# Mutational analysis of a nanobody designed against C11E3.12

The target was the mitochondrial NADH-ubiquinone oxidoreductase 24 kDa subunit homolog C11E3.12 from Schizosaccharomyces pombe.

Target sequence: MKPIRFFKPENLQLAKAILARYPLRFQSAALVPLLDLAQRQHGTWIPPTAMYEIASLAGVSIDYVHSLILAYPNDFFWRPKKPRVRICNSWMCQQAAEEQGNSNWDSQCRSVATKYGFDVENTGCLGNCFQGPAMWINDKIYGVNTKEKLVDIMEALTQKKN

Starting nanobody, numbered sequentially: EVQLVESGGGLVQPGGSLRLSCAASGFTFSDWAMGWFRQAPGQEREFVALIDWSGGNTSYEDSAKGRFTISRDNAKNTVYLQMNSLKPEDTGVYFCAASWGVWYDSRGYNSWGQGTQVTVSS

The two are predicted to dock like this:
């Protein structure tokens, strides 16, 4: 007998306690709390093993569990949150980069961030351009004007050295 | 090794009673939901009753409601089906099954017993 196991023992007991609050014909009502518990155990997202165990515990299809995750895209995530850099390409940040002698700053930032495994996007004004050049790194705003400073930030966030 | 062994089947007259037992071994019984299914000749296995891990919640197919009672004794690793007011339509092989969660469909059950024959006839 080999059930797909995701929940740690203490969380499995919590999951069963959650399910016990609902009649057996309505166990699907427990899915949102179960998904929340699974995401909290795993960190920031819900892996396939958690989806399979939740489906098994609640007596629903895996497709139903997956569709519920997709119905709440601001609350539940079915893949790892990619670390992300959003580089401000507003006129003010471009001017700030030029004034600091950083021609090709966008390209330099992309090179460094990609090396550390971040997805890179451009964005409009972040409301912080006077500290420019500005960027979002994992939902925090930074004013970053040297490659070395960017590397220091990336090493601190990833525990990697280059 | 996982084993589920049913007992308590037999021949009974309409209106009679039987108590089925299913002894479980080879796994942590209290972690699993348990169900009873029956199969008449030439038919698919039909859901009869289920009971959750704690024994606190049960469910029955429509014709069994009020006549059958599923229960479990986690200290004895045993699940029971008390069948009262038996009808000829209840005739079949009764299977005990274990599932990680709550499933009405036989495909959601991980392990099965060999079955015990219940015959309701004059």
């Amino acid at each position: 007998m080999k059930p797909i196991r995701f929940f740690k023992p203490e969380n499995l007991q919590l999951a069963k306690a959650i399910l016990a609050r609902y009649p057996l014909r309505f166990q699907s009502a427990a899915l949102v709390p179960l998904l929340d518990l699974a995401q909290r155990q795993h960190g920031t997202w819900i892996p396939p093993t958690a989806m399979y165990e939740i489906a098994s515990l609640a007596g629903v299809s895996i497709d139903y569990v997956h569709s519920l995750i997709l119905a709440y895209p601001n609350d539940f995530f079915w893949r790892p949150k990619k670390p992300r850099v959003r580089i401000c390409n507003s006129w003010m940040c471009q001017q700030a980069a030029e004034e600091q002698g950083n021609s090709n700053w966008d390209s330099q930032c992309r090179s460094v961030a990609t090396k550390y495994g971040f997805d890179v996007e451009n964005t409009g004004c972040l409301g912080n351009c006077f500290q420019g050049p500005a960027m979002w790194i994992n939902d925090k705003i930074y004013g970053v004007n040297t490659k070395e400073k960017l590397v220091d930030i990336m090493e601190a966030l990833t525990q990697k050295k280059n | 090794e996982v084993q589920l062994v049913e007992s308590g089947g037999g021949l009974v007259q309409p209106g009679g009673s039987l108590r089925l037992s299913c002894a479980a071994s080879g796994f942590t019984f209290s972690d699993w939901a348990m169900g009873w299914f029956r199969q008449a000749p030439g038919q698919e296995r039909e859901f009869v009753a289920l009971i959750d891990w704690s024994g606190g919640n049960t469910s029955y197919e429509d014709s069994a409601k009020g006549r059958f009672t599923i229960s479990r004794d986690n200290a004895k690793n045993t699940v029971y089906l008390q069948m009262n007011s038996l009808k000829p339509e209840d005739t079949g092989v009764y299977f005990c099954a274990a599932s990680w969660g709550v499933w009405y469909d036989s495909r959601g059950y991980n392990s099965w017993g060999q079955g015990t024959q219940v015959t309701v006839s004059s």

All structures and binding effects reported here were predicted by computation rather than measured.

## 1. Tyr104Gln

Relative to the starting design, which served as the first template, the predicted outcome for Tyr104Gln was a large loss of binding. Tyr104, in CDR3, had rested against target Arg25, whereas the mutant could not be placed reliably. A flexible amide probably could not replace the flat surface that a ring offers an arginine.

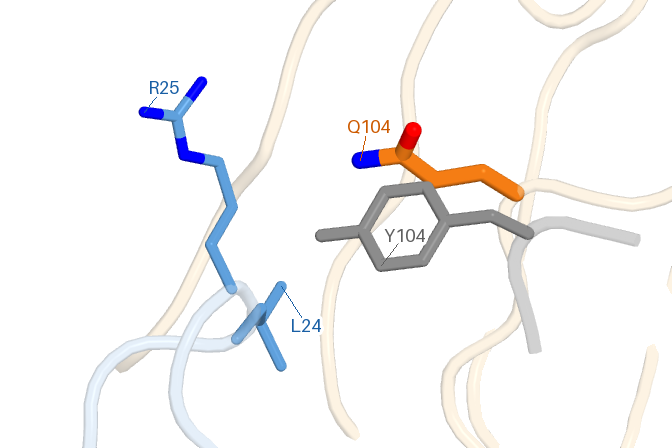
Tyr104Gln beside target Leu24 and Arg25, with the old side chain in gray, the new one in orange and target residues in blue. Throughout, dashed lines are the polar contacts of just the one model drawn; some don't hold up in repeat predictions, and the text doesn't count them.

## 2. Trp32Phe

Once Trp32Phe was introduced, the nanobody was predicted to bind far more weakly. Trp32 in CDR1 had covered target Met1 and Pro3, and no dependable binding mode emerged without it. The smaller ring may have been unable to reach across this nonpolar N-terminal patch.

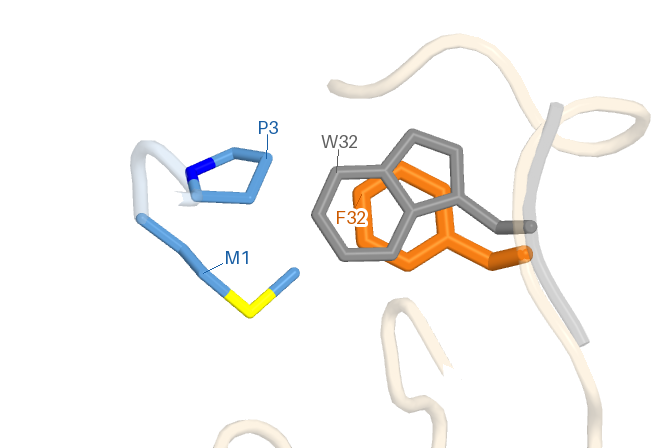
Trp32Phe with target Met1 and Pro3.

## 3. Tyr104Phe

As a variant of the template, Tyr104Phe was a much stronger predicted binder. The ring retained target Arg25 and also reached target Leu24, which lost its contact with binder Leu50. Removing the hydroxyl presumably suited the nonpolar leucine while preserving the aromatic face that glutamine had lacked. This mutant became the template.

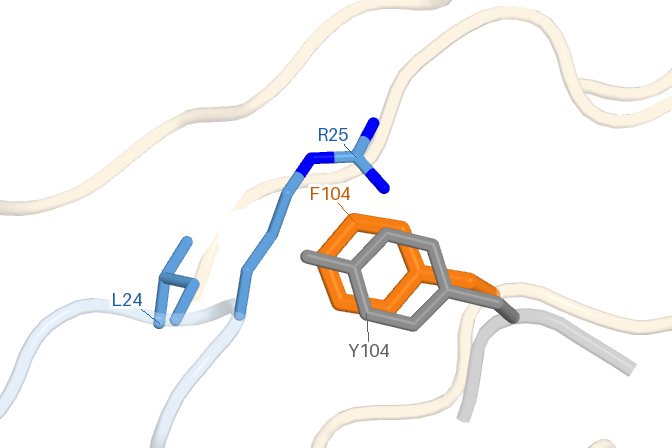
Tyr104Phe with target Leu24 and Arg25.

## 4. Asn57Glu/Phe104Ile

The computed outcome for Asn57Glu/Phe104Ile was a large loss against the template. Asn57 in CDR2 had contacted target Leu24, and binder Phe104 both Leu24 and Arg25. The mutant had no well-defined placement. Either a charge beside the leucine or removal of the ring could have been responsible.

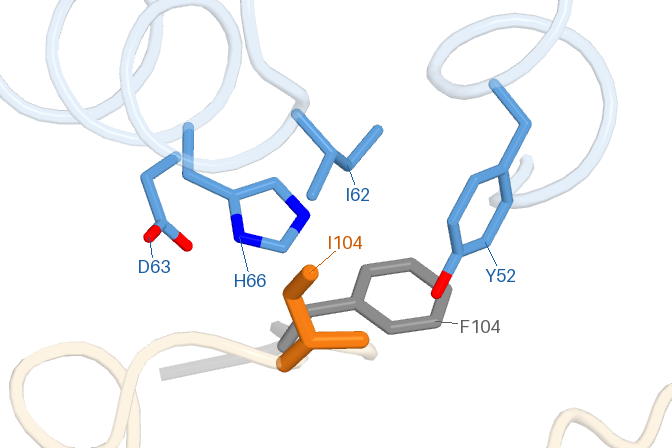
Phe104Ile, with the old binder overlaid on the new pose, near target Tyr52, Ile62, Asp63 and His66.

## 5. Trp103Thr

With Trp103Thr in place, modelled binding became weaker. Trp103 in CDR3 had hydrogen-bonded to the backbone of target Ser56 and lain across Ser56, Gly59 and Val60. Threonine only grazed Gly59. Binder Gly101 gained a backbone hydrogen bond to Ser56 and binder Leu50 regained target Leu24, but these apparently did not compensate for the missing indole.

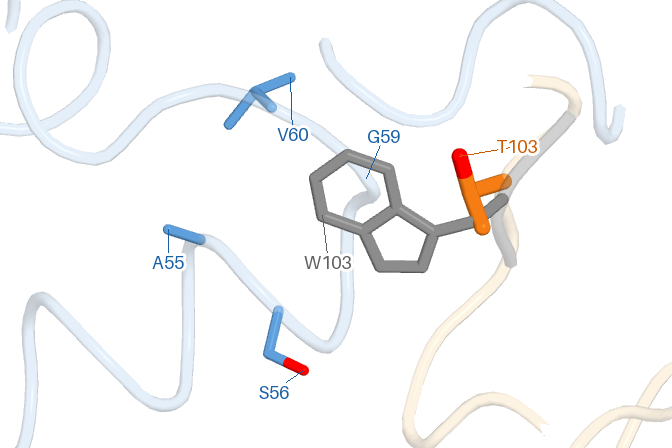
Trp103Thr with target Ala55, Ser56, Gly59 and Val60.

## 6. Asn57Val

Asn57Val was predicted to be a far weaker binder than the template. Binder Asn57 had sat against target Leu24, but the mutant complex was too uncertain to interpret. Although valine might seem a natural partner for leucine, this CDR2 position may tolerate β-branching poorly or need a polar group.

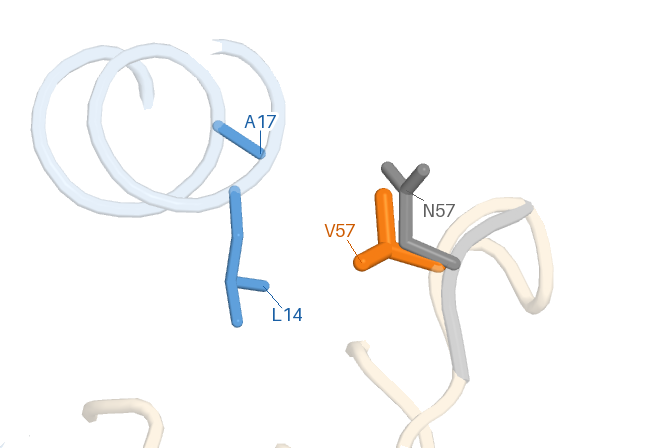
Asn57Val, with the old binder overlaid on the new pose, near target Leu14 and Ala17.

## 7. Asp52Thr/Asn57Ser

Compared with the template, the predicted result of Asp52Thr/Asn57Ser was a gain in binding. In CDR2, Asp52 had made no consistent target contact, whereas Thr52 met target Leu24, and Ser57 preserved the contact that asparagine had made there. Exchanging a carboxylate for a neutral, methyl-bearing side chain plausibly suited the leucine, although neither mutation was tested alone. Both were carried forward.

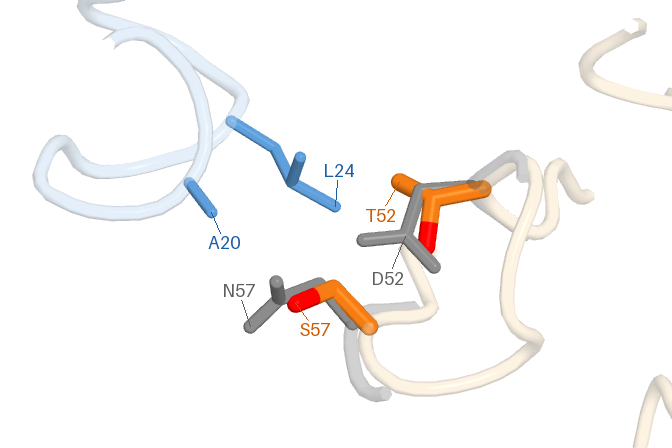
Asp52Thr/Asn57Ser with target Ala20 and Leu24.

## 8. Trp100Met/Phe104Trp

Introducing Trp100Met/Phe104Trp made the nanobody a much weaker predicted binder. Trp100 in CDR3 had contacted target Pro3, Arg5, Leu12, Ser56 and Leu57 and hydrogen-bonded to Glu53, while binder Phe104 had covered target Leu24 and Arg25. No trustworthy complex was obtained. Methionine lacks the breadth and hydrogen-bond donor of an indole, but the enlarged ring at 104 may also have contributed.

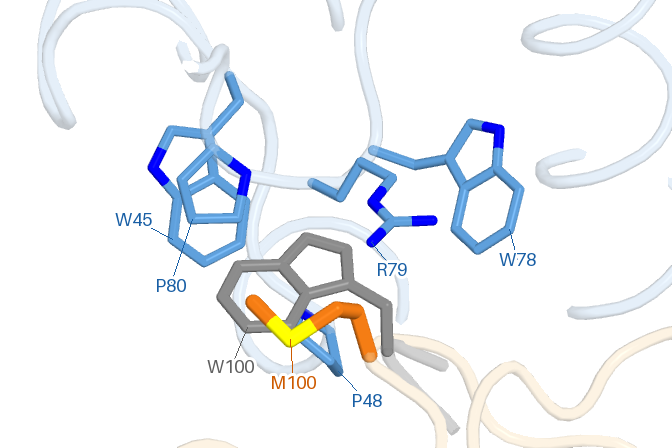
Trp100Met, with the old binder overlaid on the new pose, near target Trp45, Pro48, Trp78, Arg79 and Pro80.

## 9. Phe104Asp

As a variant of the template, Phe104Asp was expected to bind far more weakly. The ring against target Leu24 and Arg25 was removed, and the nanobody's position became uncertain. Aspartate could in principle pair with the arginine, but this result, like that for glutamine, suggested that position 104 needed a broad nonpolar surface.

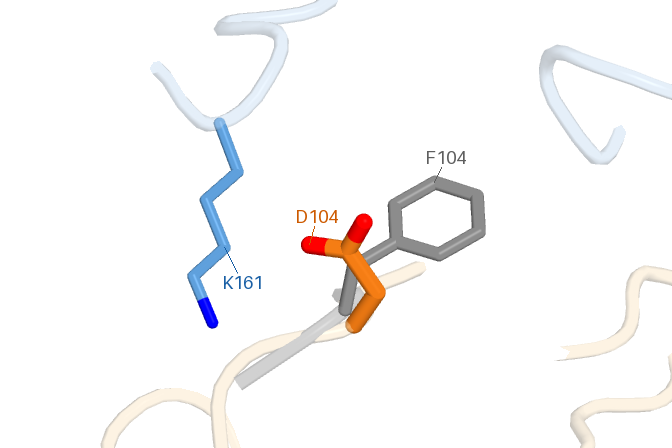
Phe104Asp, with the old binder overlaid on the new pose, near target Lys161.

## 10. Asp31Tyr

The modelled outcome for Asp31Tyr was a large loss relative to the template. Asp31 in CDR1 had made a backbone hydrogen bond to target Lys16, and the mutant lacked a credible binding mode. Tyrosine could offer the same backbone, so the cause may have been its bulk or the loss of negative charge near the lysine.

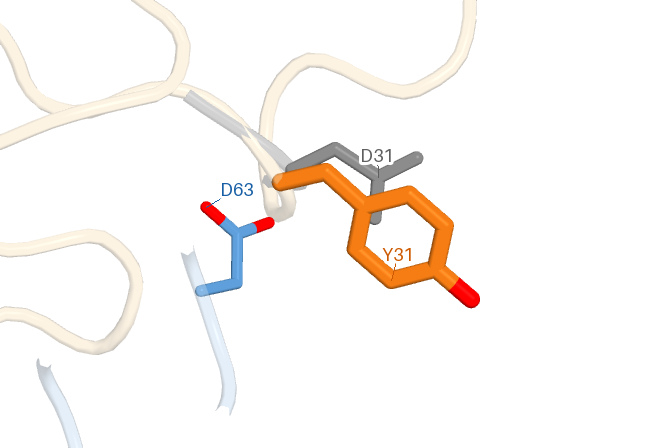
Asp31Tyr, with the old binder overlaid on the new pose, near target Asp63.

## 11. Ser59Asp

Once Ser59Asp was introduced, predicted binding became slightly tighter. Ser59 in CDR2 had only brushed target Leu24 and Arg25. Aspartate lay against Arg25 and formed a salt bridge with it, and binder framework residue Tyr60 gained a backbone hydrogen bond to the same arginine. Here a carboxylate probably helped because it engaged Arg25 without sacrificing the ring at 104. This mutant became the template.

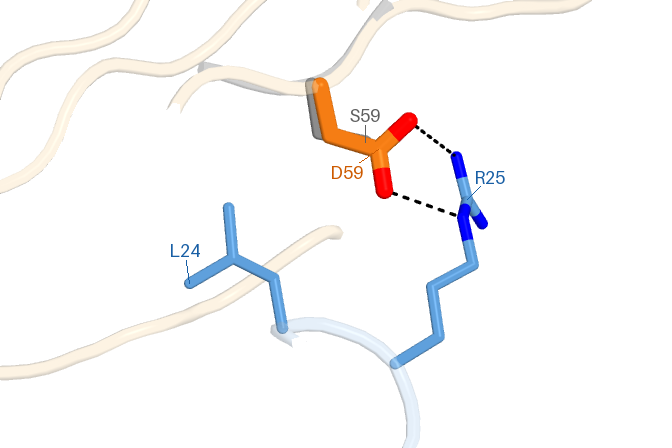
Ser59Asp with target Leu24 and Arg25.

## 12. Gly101Lys/Asn110Tyr

Gly101Lys/Asn110Tyr was computed to be a much weaker binder than the template. Both CDR3 residues had made only marginal contacts, Gly101 with target Ser56 and Leu57, and Asn110 with target Met1 and Pro3. The mutant could not be positioned with any certainty. Lysine may have crowded the interface or distorted the loop, but its effect could not be separated from the tyrosine's.

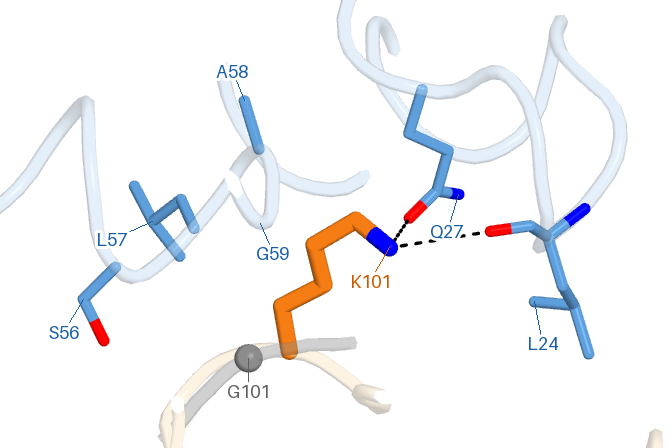
Gly101Lys with target Leu24, Gln27 and Ser56 through Gly59.

## 13. Trp103Ile/Asn110Val

Against the template, the predicted outcome for Trp103Ile/Asn110Val was a large loss. Binder Ile103 retained target Gly59 but lost Val60 and Ser56, including the hydrogen bond, and binder Val102 lost its backbone bond to target Leu57. Binder Val110, Val2 and Trp32 settled against target Met1, and binder Asp31 formed a salt bridge with target Lys16. The CDR3 losses seemingly outweighed these gains, consistent with Trp103Thr, although Val110 may have shared responsibility.

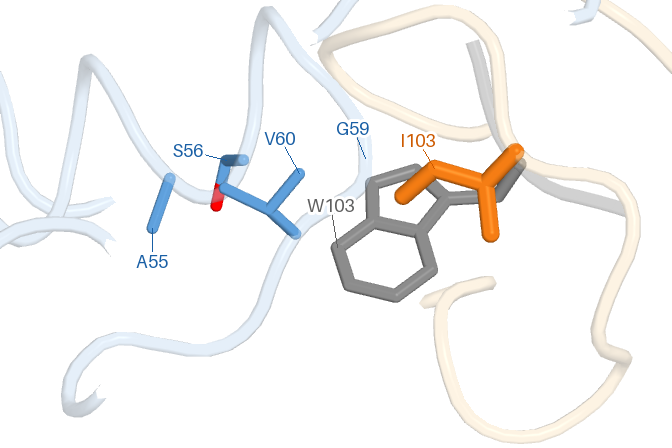
Trp103Ile with target Ala55, Ser56, Gly59 and Val60.

## 14. Thr58Met/Phe104Trp

With Thr58Met/Phe104Trp introduced, modelled binding became far weaker. The mutated residues' own contacts did not explain this: Met58 in CDR2 still only skimmed target Leu24, and Trp104 still met target Leu24 and Arg25. Elsewhere, binder Tyr60 lost its hydrogen bond to Arg25, and binder Val102 lost target Gln27 and its backbone bond to Leu57, although binder Asp31 gained a salt bridge with target Lys16. The larger ring may have displaced CDR3, but neither mutation was isolated.

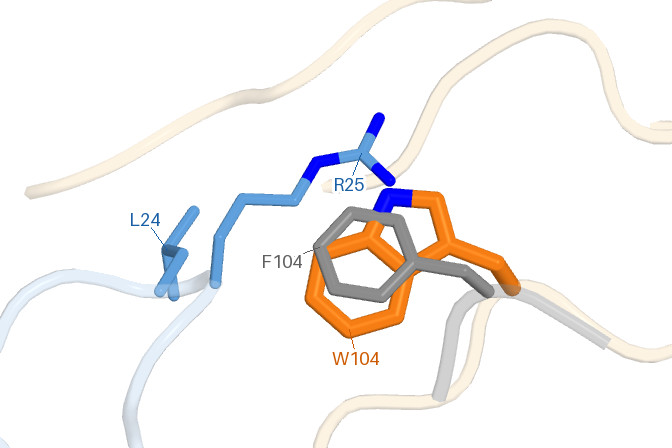
Phe104Trp with target Leu24 and Arg25.

## Final design and interface preferences

The best design was mutant 11, which carried Asp52Thr/Asn57Ser/Ser59Asp/Tyr104Phe. It was predicted to bind far better than the starting nanobody, with a confidently modelled interface.

Final sequence: EVQLVESGGGLVQPGGSLRLSCAASGFTFSDWAMGWFRQAPGQEREFVALITWSGGSTDYEDSAKGRFTISRDNAKNTVYLQMNSLKPEDTGVYFCAASWGVWFDSRGYNSWGQGTQVTVSS

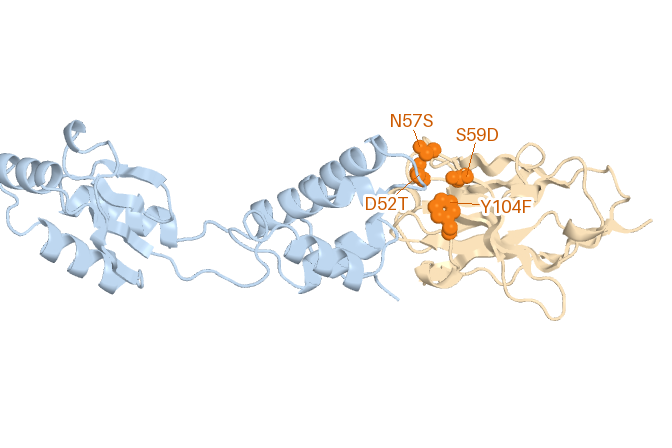
The final complex, with the target in pale blue, the binder in pale orange and side chains that differ from the start as orange spheres.

The predictions favored an interface carried by an aromatic CDR3. Trp100 spanned target Pro3, Arg5, Leu12 and Leu57 and hydrogen-bonded to Glu53, while binder Val102 and Trp103 bonded to the target backbone at Leu57 and Ser56, respectively. Phenylalanine was the preferred residue at 104, against target Leu24 and Arg25. In CDR2, the models favored the small, neutral pair Thr52 and Ser57 beside Leu24 and, slightly, an aspartate at 59 facing Arg25. In CDR1, they favored keeping Asp31 near target Lys16 and Trp32 on target Pro3.

The predictions argued against smaller replacements for binder Trp32 or Trp103, polar nonaromatic residues at 104, valine at 57 and tyrosine at 31. Other disfavored substitutions, including Glu57, Met100, Lys101, and isoleucine or tryptophan at 104, appeared only in double mutants, so the case for avoiding each was less certain.